# Sequence changes in a binder against a redoxin domain-containing protein

The target is a redoxin domain-containing protein from Actinomycetota; the sequence shown may be a single domain of it.

Target sequence: MLGSGDRAPSFSLDGVADPWSDGPAVLVFFKVTCPVCQLAAPKVQLLADGGARVVAVGEDPPEKLEKYAAKYGQRVPTVSEDPPYAVSEAFGLDAVPTVILVGTDGVIADAVAGWDRDGWNRVAAAAGTRPVSEAGDGLPAFRPG

Starting binder: NRLEIYRMFDALFDRFGDELEDLWDEAVKNPDDFPDVFEELLKNVNFSDETAEKLAKLMELMYEFFWYDDPSVFDEILELFREL

The two are predicted to dock like this:
């Protein structure tokens, strides 16, 4: 997986091109059937509600992405990716959910694979938002995705 | 990698229909319900007893693999994918 210091691959999906071009962007890669993604979905929403520029990339058709949004409360700008999942492959993803913070210069500032409370809170801080999860809130500290 | 296993699992939902995906989503939401998955699949005329058993087992193992990172189930998951 690409990480801090790597150049984010350029992409265009559903009319969204290089989401970081207008300011730092938080990319969230997910699949609708992933139980860890479903667990983390309200926290993706908290990032966006806190002012982070979140763009979610789902490896699912738009109809399933809309059902997921309604069911799990993740109502952020979302783009669909079809097989062979060229964008996910370009970022070298190993798991979902994956959170990648990209600076305006197109350089990855942070990348977190799976649900990782400390990792997601680190991204939140770097994006200028509040922590999304605290010990004792009912979420585990880590799930690999 | 783990994401490739998810992609194989998603292909299963395309093959066996939205009812299977809905059942998965409910079982994941309430993991104590995984023992009931087999009985729910038997209500669907599209699944033979053998297919329902393999699907129910696969869904349980997929949850263990992705939620708890239990690598011991990996070979059985691959075998079930091959059999289905």
């Amino acid at each position: 997986m690409l990480g801090s210091g790597d150049r984010a691959p350029s992409f265009s999906l559903d009319g969204v091109a290089d989401p970081w071009s207008d300011g730092p962007a938080v990319l969230v890669f997910f699949k609708v059937t992933c139980p860890v993604c479903q667990l983390a979905a309200p926290k993706v929403q908290l990032l966006a509600d806190g002012g982070a520029r979140v763009v979610a990339v789902g490896e699912d058709p738009p109809e399933k992405l809309e059902k997921y949004a309604a069911k799990y409360g993740q109502r952020v700008p979302t783009v669909s990716e079809d097989p062979p999942y060229a964008v996910s492959e370009a970022f070298g993803l190993d798991a979902v959910p994956t959170v990648i913070l990209v600076g305006t210069d197109g350089v990855i500032a942070d990348a977190v694979a799976g649900w990782d409370r400390d990792g997601w809170n680190r991204v939140a801080a770097a994006a200028g938002t509040r922590p999304v999860s605290e010990a004792g809130d009912g979420l585990p500290a880590f799930r690999p995705g | 990698n783990r994401l490739e296993i998810y992609r194989m699992f998603d292909a299963l939902f395309d093959r066996f229909g939205d009812e299977l995906e809905d059942l998965w989503d409910e079982a994941v939401k309430n993991p104590d319900d995984f023992p009931d998955v087999f009985e729910e699949l038997l209500k669907n005329v599209n699944f033979s007893d053998e297919t329902a058993e393999k699907l129910a087992k696969l869904m349980e193992l997929m949850y263990e693999f992705f939620w708890y990172d239990d690598p011991s189930v990996f070979d059985e998951i691959l075998e079930l994918f091959r059999e289905l």

All structures and outcomes below are computed predictions; none has been measured in an assay.

## Trial 1: R2L/D22K/V28F/Y63F

The swaps R2L, D22K, V28F and Y63F enter the starting design together, and predicted binding is greatly reduced. In the start, binder R2, near the beginning of helix 1, shares a backbone hydrogen bond with target D94, lies against P144, and uses its side chain to reach the backbone of G145. On helix 2, D22 forms a salt bridge with K67 and V28 rests on P35, which Y63 on helix 4 also covers. The model gives no dependable placement for the four new residues, so their contacts cannot be compared. D22K puts a positive charge where a negative one had faced K67, which probably hurts, but the trial does not separate the swaps. The start remains the incumbent.

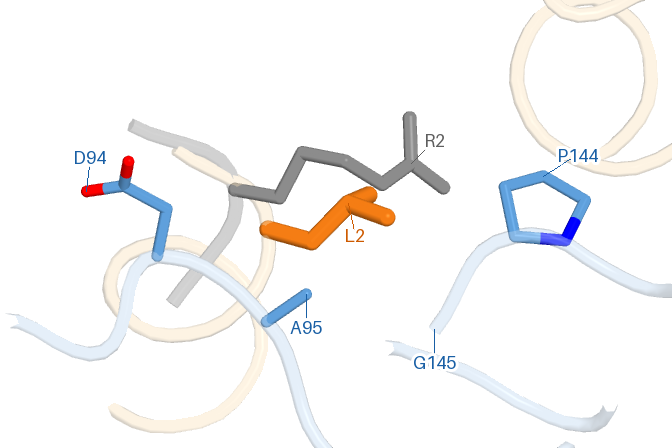
Close-up of R2L, with the old side chain in gray, the new one in orange and target residues D94, A95, P144 and G145 in blue. Throughout, dashed lines are the polar contacts of just the one model drawn; the discussion ignores those that don't recur across predictions.

## Trial 2: L3Q

L3Q, made alone, is predicted to be severely damaging. Binder L3 sits in the first turn of helix 1, where its side chain meets K31, E59, L93 and V96 of the target and its backbone pairs with D94. No trustworthy position emerges for Q3, so the loss cannot be traced to a particular contact. A likely reason is polarity: glutamine is a poor substitute for leucine beside L93 and V96. The incumbent is unchanged.

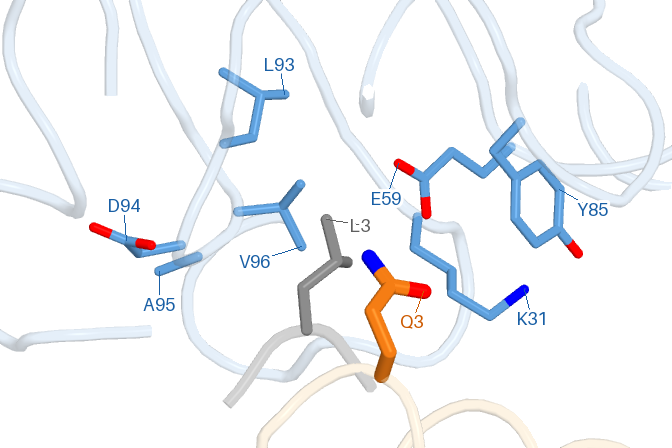
Close-up of L3Q, with target residues K31, E59, Y85, L93, D94, A95 and V96 drawn.

## Trial 3: Y6A/W24Y/Y63H/D69Y

With Y6A, W24Y, Y63H and D69Y combined, the modelled interaction gets weaker. Y6, on helix 1, had spread over K31, C34, P35, V96 and G145; A6 makes only slight contact with K31 and T33. On helix 2, Y24 keeps the side-chain hydrogen bond to the backbone of T33 but loses W24's contact with P35. H63 has no lasting contact with the target, while Y69 still rests on P144, as D69 did. Elsewhere, L3 loses K31 and E21 loses T33. Alanine's small side chain probably accounts for the lost coverage around position 6, though the overall result belongs to all four swaps. The start stays in place.

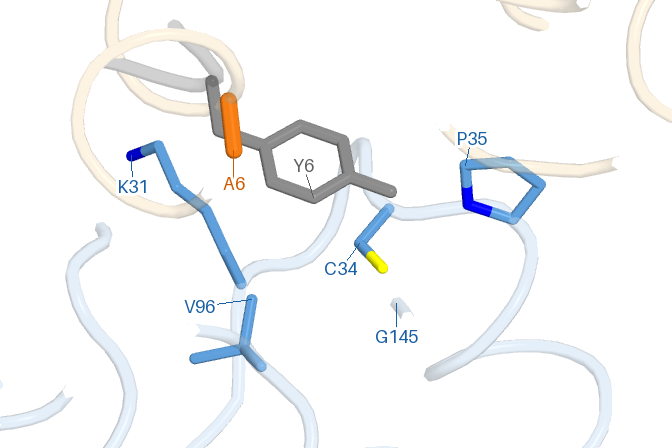
Close-up of Y6A, with target residues K31, C34, P35, V96 and G145 drawn.

## Trial 4: Y6N

Y6N, a single swap on helix 1, brings a large predicted gain. At first sight the contacts argue against it: N6 touches K31 alone, where Y6 had also met C34, P35, V96 and G145. The change shows up on helix 4, where binder F66 now contacts C34 and P35 and forms a backbone hydrogen bond with G145. L3 loses K31 and E59, and E4 no longer sits near the like-charged E89. Asparagine is smaller than tyrosine, so it may leave room for F66 to approach. Trial 3 does not contradict this, because its alanine came with three other swaps. The design with Y6N becomes the incumbent.

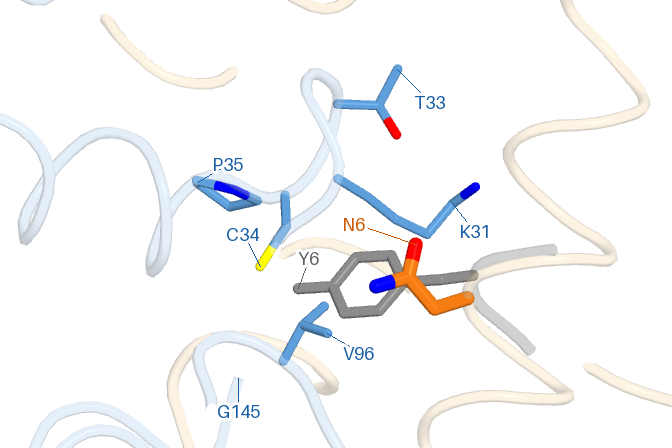
Close-up of Y6N, with target residues K31, T33, C34, P35, V96 and G145 drawn.

## Trial 5: F66L

F66L, added to Y6N, is predicted to be advantageous. On helix 4, L66 gives up F66's contact with C34 but keeps P35, G145 and the backbone hydrogen bond with G145. Nearby, N6 moves against C34 and gains a hydrogen bond to T33, and F9 now rests on T33. In exchange, D10 loses its hydrogen bond to T33 and its packing against K31. Leucine is smaller than phenylalanine, which may be what lets N6 reach C34. The new incumbent carries Y6N/F66L.

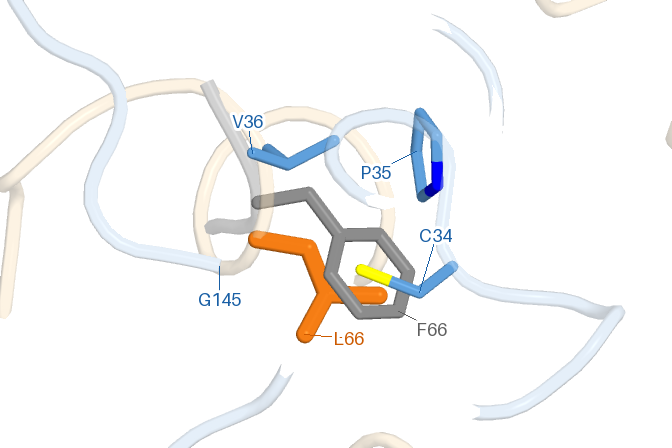
Close-up of F66L, with target residues C34, P35, V36 and G145 drawn.

## Trial 6: V28F

V28F alone is predicted to be harmful. V28, on helix 2, rests on P35 of the target; F28 leaves that proline and makes only marginal contact with Q38. The disturbance extends along the helix, as W24 loses both P35 and its hydrogen bond to the backbone of T33, and D18 loses its salt bridge with K64. The larger phenylalanine ring probably does not fit where valine does. The incumbent keeps V28.

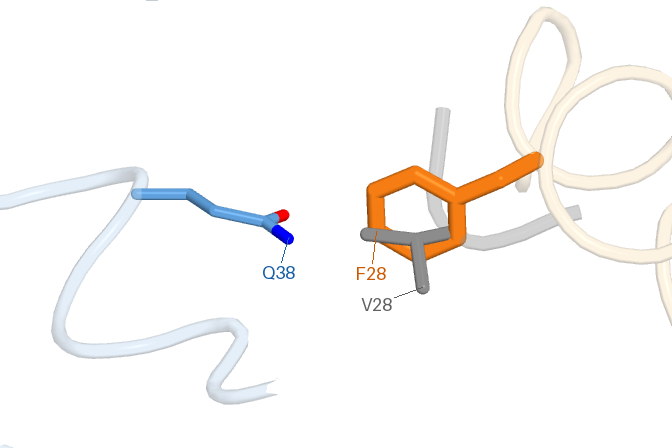
Close-up of V28F, with the old binder laid onto the new pose and target residue Q38 drawn.

## Trial 7: R2N

R2N results in a predicted loss. N2 keeps the backbone hydrogen bond with D94 and the contact with A95, and it touches G145, but it loses R2's packing against P144 and its side-chain hydrogen bond to the backbone of G145. Its neighbors rearrange: N1 exchanges a bond to the backbone of L93 for one to D94, while N6 gives up K31 and T33 for V96 and the backbone of G145. Asparagine also removes a positive charge close to the negative D94, a plausible cost. R2 stays in the incumbent.

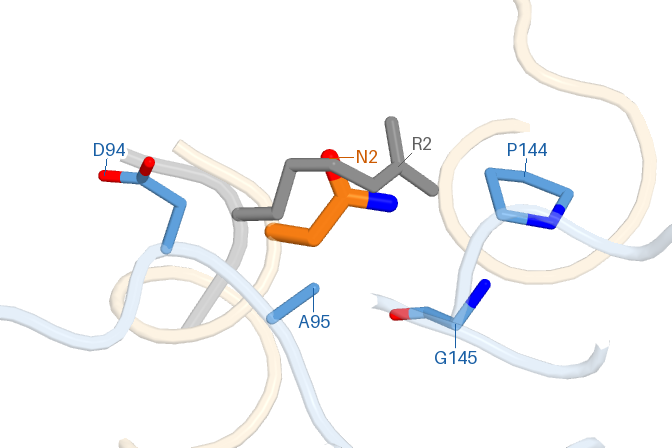
Close-up of R2N, with target residues D94, A95, P144 and G145 drawn.

## Trial 8: F9A

With F9A, predicted binding is reduced. F9, on helix 1, lies against T33 of the target, and A9 hardly reaches it. Three polar links disappear as well: N6 to T33, D10 to Y85, and the salt bridge between D18 and K64. The simplest inference is that alanine offers too little surface to cover T33. The incumbent is not replaced.

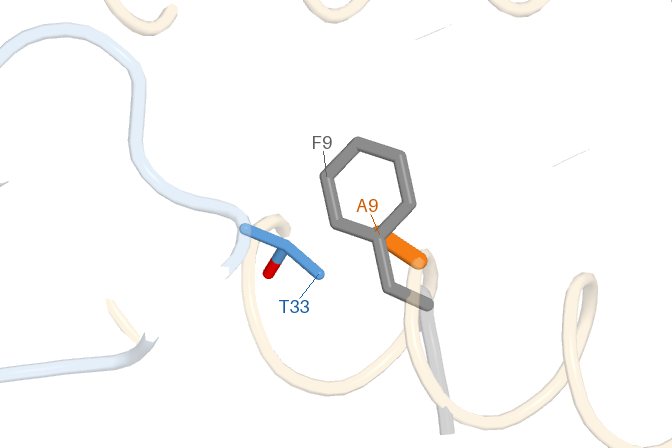
Close-up of F9A, with target residue T33 drawn.

## Trial 9: L3M/E4N/F9L/W67D

L3M, E4N, F9L and W67D arrive together, and the modelled interaction becomes far weaker. M3 covers L93, D94, A95 and V96, somewhat more than L3 did, but the backbone hydrogen bond with D94 is gone. Position 4 has no lasting target contact in either version, and L9 still rests on T33. On helix 4, W67 had covered P35, V36, L39 and R143, whereas D67 keeps only R143, now through a salt bridge. N6 and D10 also trade contacts around K31, T33, C34 and Y85. A small, charged aspartate probably cannot replace tryptophan's nonpolar surface, but the trial cannot assign the loss to W67D. The incumbent stands.

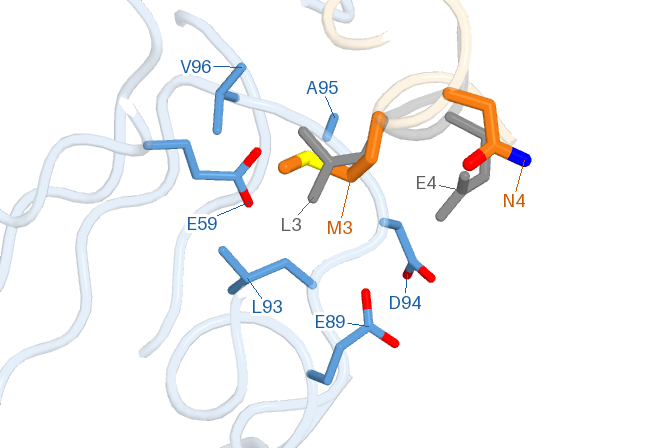
Close-up of L3M and E4N, with target residues E59, E89, L93, D94, A95 and V96 drawn.

## Trial 10: E4K/F16Y/Y63F/D69G

The group E4K, F16Y, Y63F and D69G is predicted to be helpful. Positions 4 and 16, both on helix 1, make no lasting contact with the target before or after. F63 holds the same place on P35 as Y63, so the tyrosine's hydroxyl seems dispensable there. In the loop after helix 4, G69 only grazes P144, which D69 had covered. R2 gains contact with D94, D18 loses its salt bridge with K64, and K29 moves away from the like-charged K71. These mixed changes do not explain the gain, and no single swap can be credited. All four join Y6N/F66L in the incumbent.

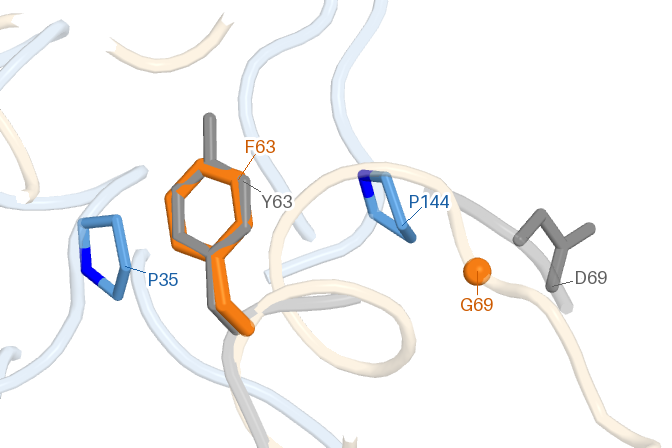
Close-up of Y63F and D69G, with target residues P35 and P144 drawn.

## Trial 11: D25E

D25E is predicted to be tolerated, with binding about the same. On helix 2, D25 forms a salt bridge with K71 and a hydrogen bond to Q38; E25 keeps the first and loses the second. L66 gains contact with G145, while K29 returns to the neighborhood of K71, where like charges meet. Keeping the negative charge opposite K71 probably matters more than the bond to Q38. With no predicted gain, the incumbent retains D25.

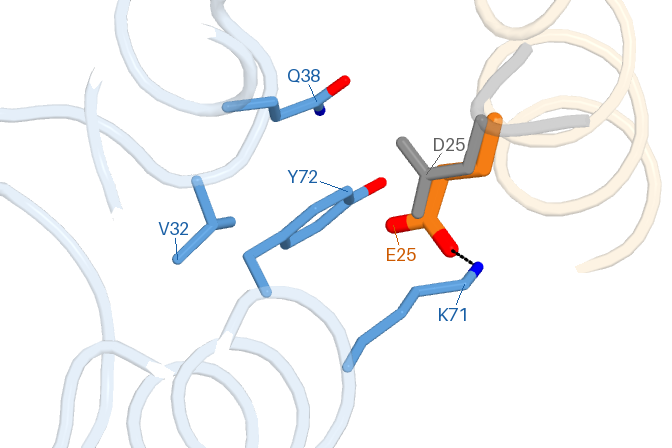
Close-up of D25E, with target residues V32, Q38, K71 and Y72 drawn.

## Trial 12: K57R

K57R leaves predicted binding essentially unchanged. Position 57 is on helix 4, and neither lysine nor arginine there has a lasting contact with the target. The one recorded shift is elsewhere, where L66 comes to rest on G145. The swap preserves the positive charge and lies outside the contact surface, so a neutral result is unsurprising. K57 remains in the incumbent.

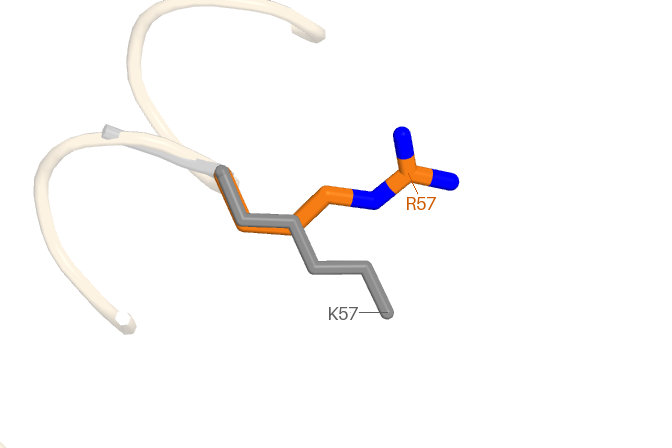
Close-up of K57R, with no target residue close enough to be drawn.

## Trial 13: L3E/D10E/E21R/G69D

L3E, D10E, E21R and G69D together are predicted to be highly damaging. In the incumbent, L3 covers L93, D94, A95 and V96 and pairs with D94 through its backbone. D10 forms a salt bridge with K31 and a hydrogen bond to Y85, E21 forms a salt bridge with K64, and G69 lies at the edge of P144. The model cannot place the replacements reliably, so there are no new contacts to weigh. E21R sets a positive charge opposite K64, a likely penalty, but the shares of the four swaps remain unknown. The incumbent is kept.

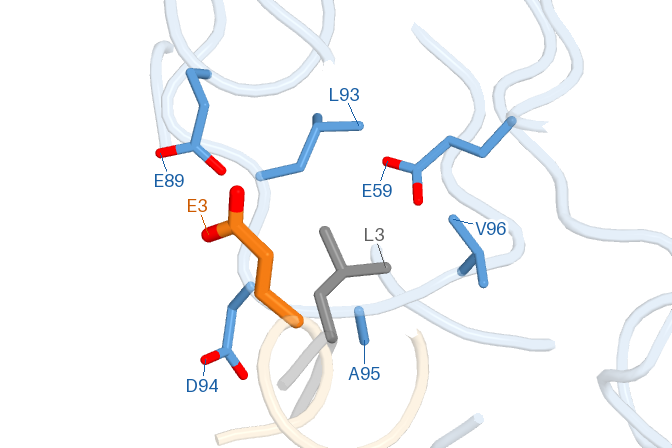
Close-up of L3E, with the variant laid onto the earlier design's pose and target residues E59, E89, L93, D94, A95 and V96 drawn.

## Trial 14: R2N

R2N is tried again, now on the updated incumbent, and is once more predicted to be harmful. Here R2 is bound to D94 by backbone hydrogen bonds, lies against D94, A95 and P144, and extends its side chain to the backbone of G145. N2 keeps A95 and bonds to the backbones of V96 and G145, but its links to D94 and P144 are gone. L66 also loses its backbone hydrogen bond with G145. As in trial 7, losing the positive charge near D94 is a reasonable explanation. R2 is retained.

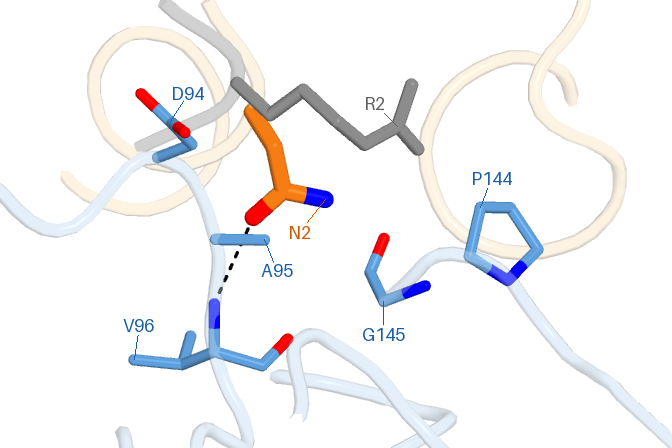
Close-up of R2N, with target residues D94, A95, V96, P144 and G145 drawn.

## Trial 15: N1Y

N1Y gives a predicted loss. N1, at the very start of the binder, has only a faint contact with D94, and Y1 has no lasting contact at all. Losing so little does not account for the result, and the contacts offer no better explanation. The incumbent still begins with N1.

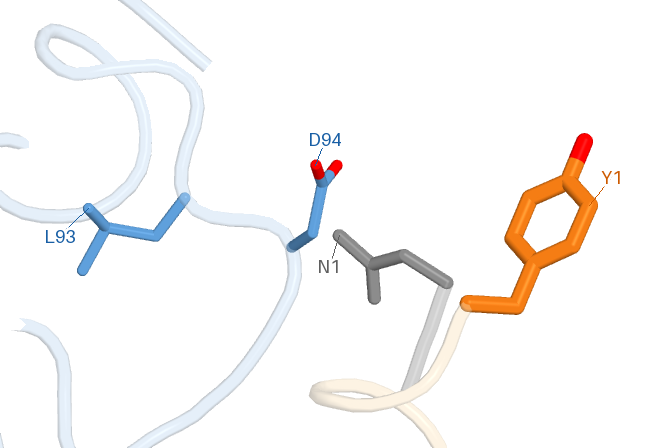
Close-up of N1Y, with target residues L93 and D94 drawn.

## Trial 16: L3K/F13I/V28A/F63W

Combining L3K, F13I, V28A and F63W is predicted to be very harmful. K3 keeps a trace of contact with L93, losing D94, A95, V96 and the backbone hydrogen bond. I13 has only a weak hold on T33 and K64, where F13 had rested firmly on T33, and A28 slips from P35 to the edge of Q38. W63, by contrast, stays on P35. N6 loses C34, and D10 loses Y85. Lysine's charge probably suits the nonpolar surroundings of position 3 poorly, though the other swaps may contribute. The incumbent is untouched.

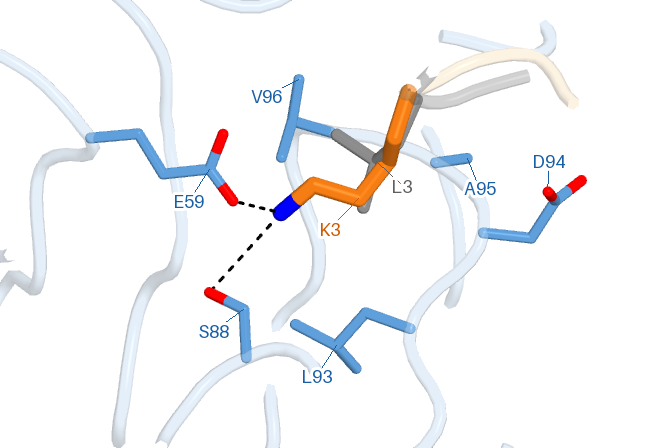
Close-up of L3K, with target residues E59, S88, L93, D94, A95 and V96 drawn.

## Trial 17: F9D

F9D, a single swap, causes a large drop in predicted binding. D9 still touches T33 and even gains a hydrogen bond to it, so the local contacts alone would not suggest such a loss. Farther away, R2 loses its packing against D94, N6 loses C34, and D25 loses its bond to Q38. Replacing a nonpolar ring with a charged side chain is the probable cause. The incumbent keeps F9.

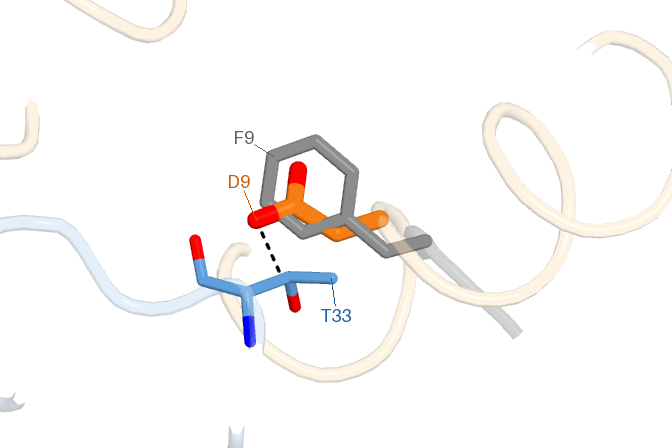
Close-up of F9D, with target residue T33 drawn.

## The best design

The best design is the incumbent from trial 10, which carries Y6N/F66L/E4K/F16Y/Y63F/D69G and is predicted to bind far better than the start.

Best binder: NRLKINRMFDALFDRYGDELEDLWDEAVKNPDDFPDVFEELLKNVNFSDETAEKLAKLMELMFEFLWYGDPSVFDEILELFREL

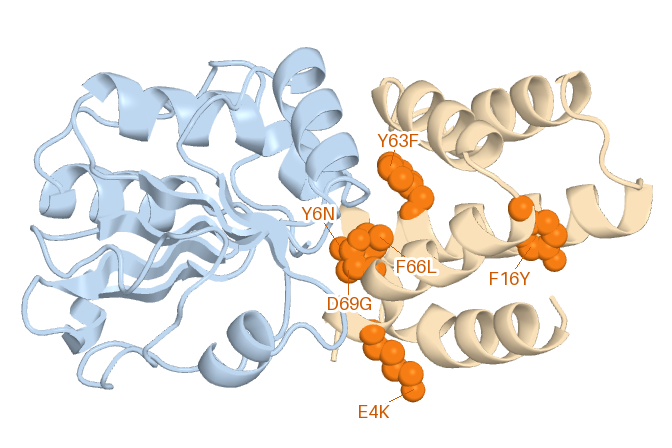
The whole complex, with the target in pale blue, the binder in pale orange and the side chains that differ from the start as orange spheres.

## What this target wants from a binder

The predictions favor a nonpolar side chain at binder position 3, against L93, A95 and V96 of the target. Glutamine alone is very damaging there, and the groups containing glutamate or lysine also fare badly. Next to it, arginine at position 2 is worth keeping for its links to D94, P144 and G145, since asparagine loses in both backgrounds.

Position 9 calls for a large nonpolar residue over T33: alanine costs binding and aspartate costs more, while leucine keeps the contact but was never tested alone. At position 6, asparagine is strongly preferred to tyrosine, and leucine at position 66 then improves on phenylalanine. This suggests that the region around C34 and P35 rewards side chains that fit together over sheer bulk.

P35 is the shared nonpolar anchor. Valine at position 28 suits it better than phenylalanine, and alanine loses the contact, though only in a group. At position 63, phenylalanine and tryptophan both hold P35 and histidine does not. W24 and W67 also belong to this surface, but their replacements were never isolated, so their importance is inferred from contacts.

Around this core, the target's lysines favor negative partners: D10 for K31, E21 for K64 and D25 for K71, where glutamate serves about as well. Positive charges facing these lysines are best avoided, although the swaps that introduced them came in groups. Position 57 accepts lysine or arginine, as expected away from the interface, but N1Y shows that a residue with little contact is not always free to change.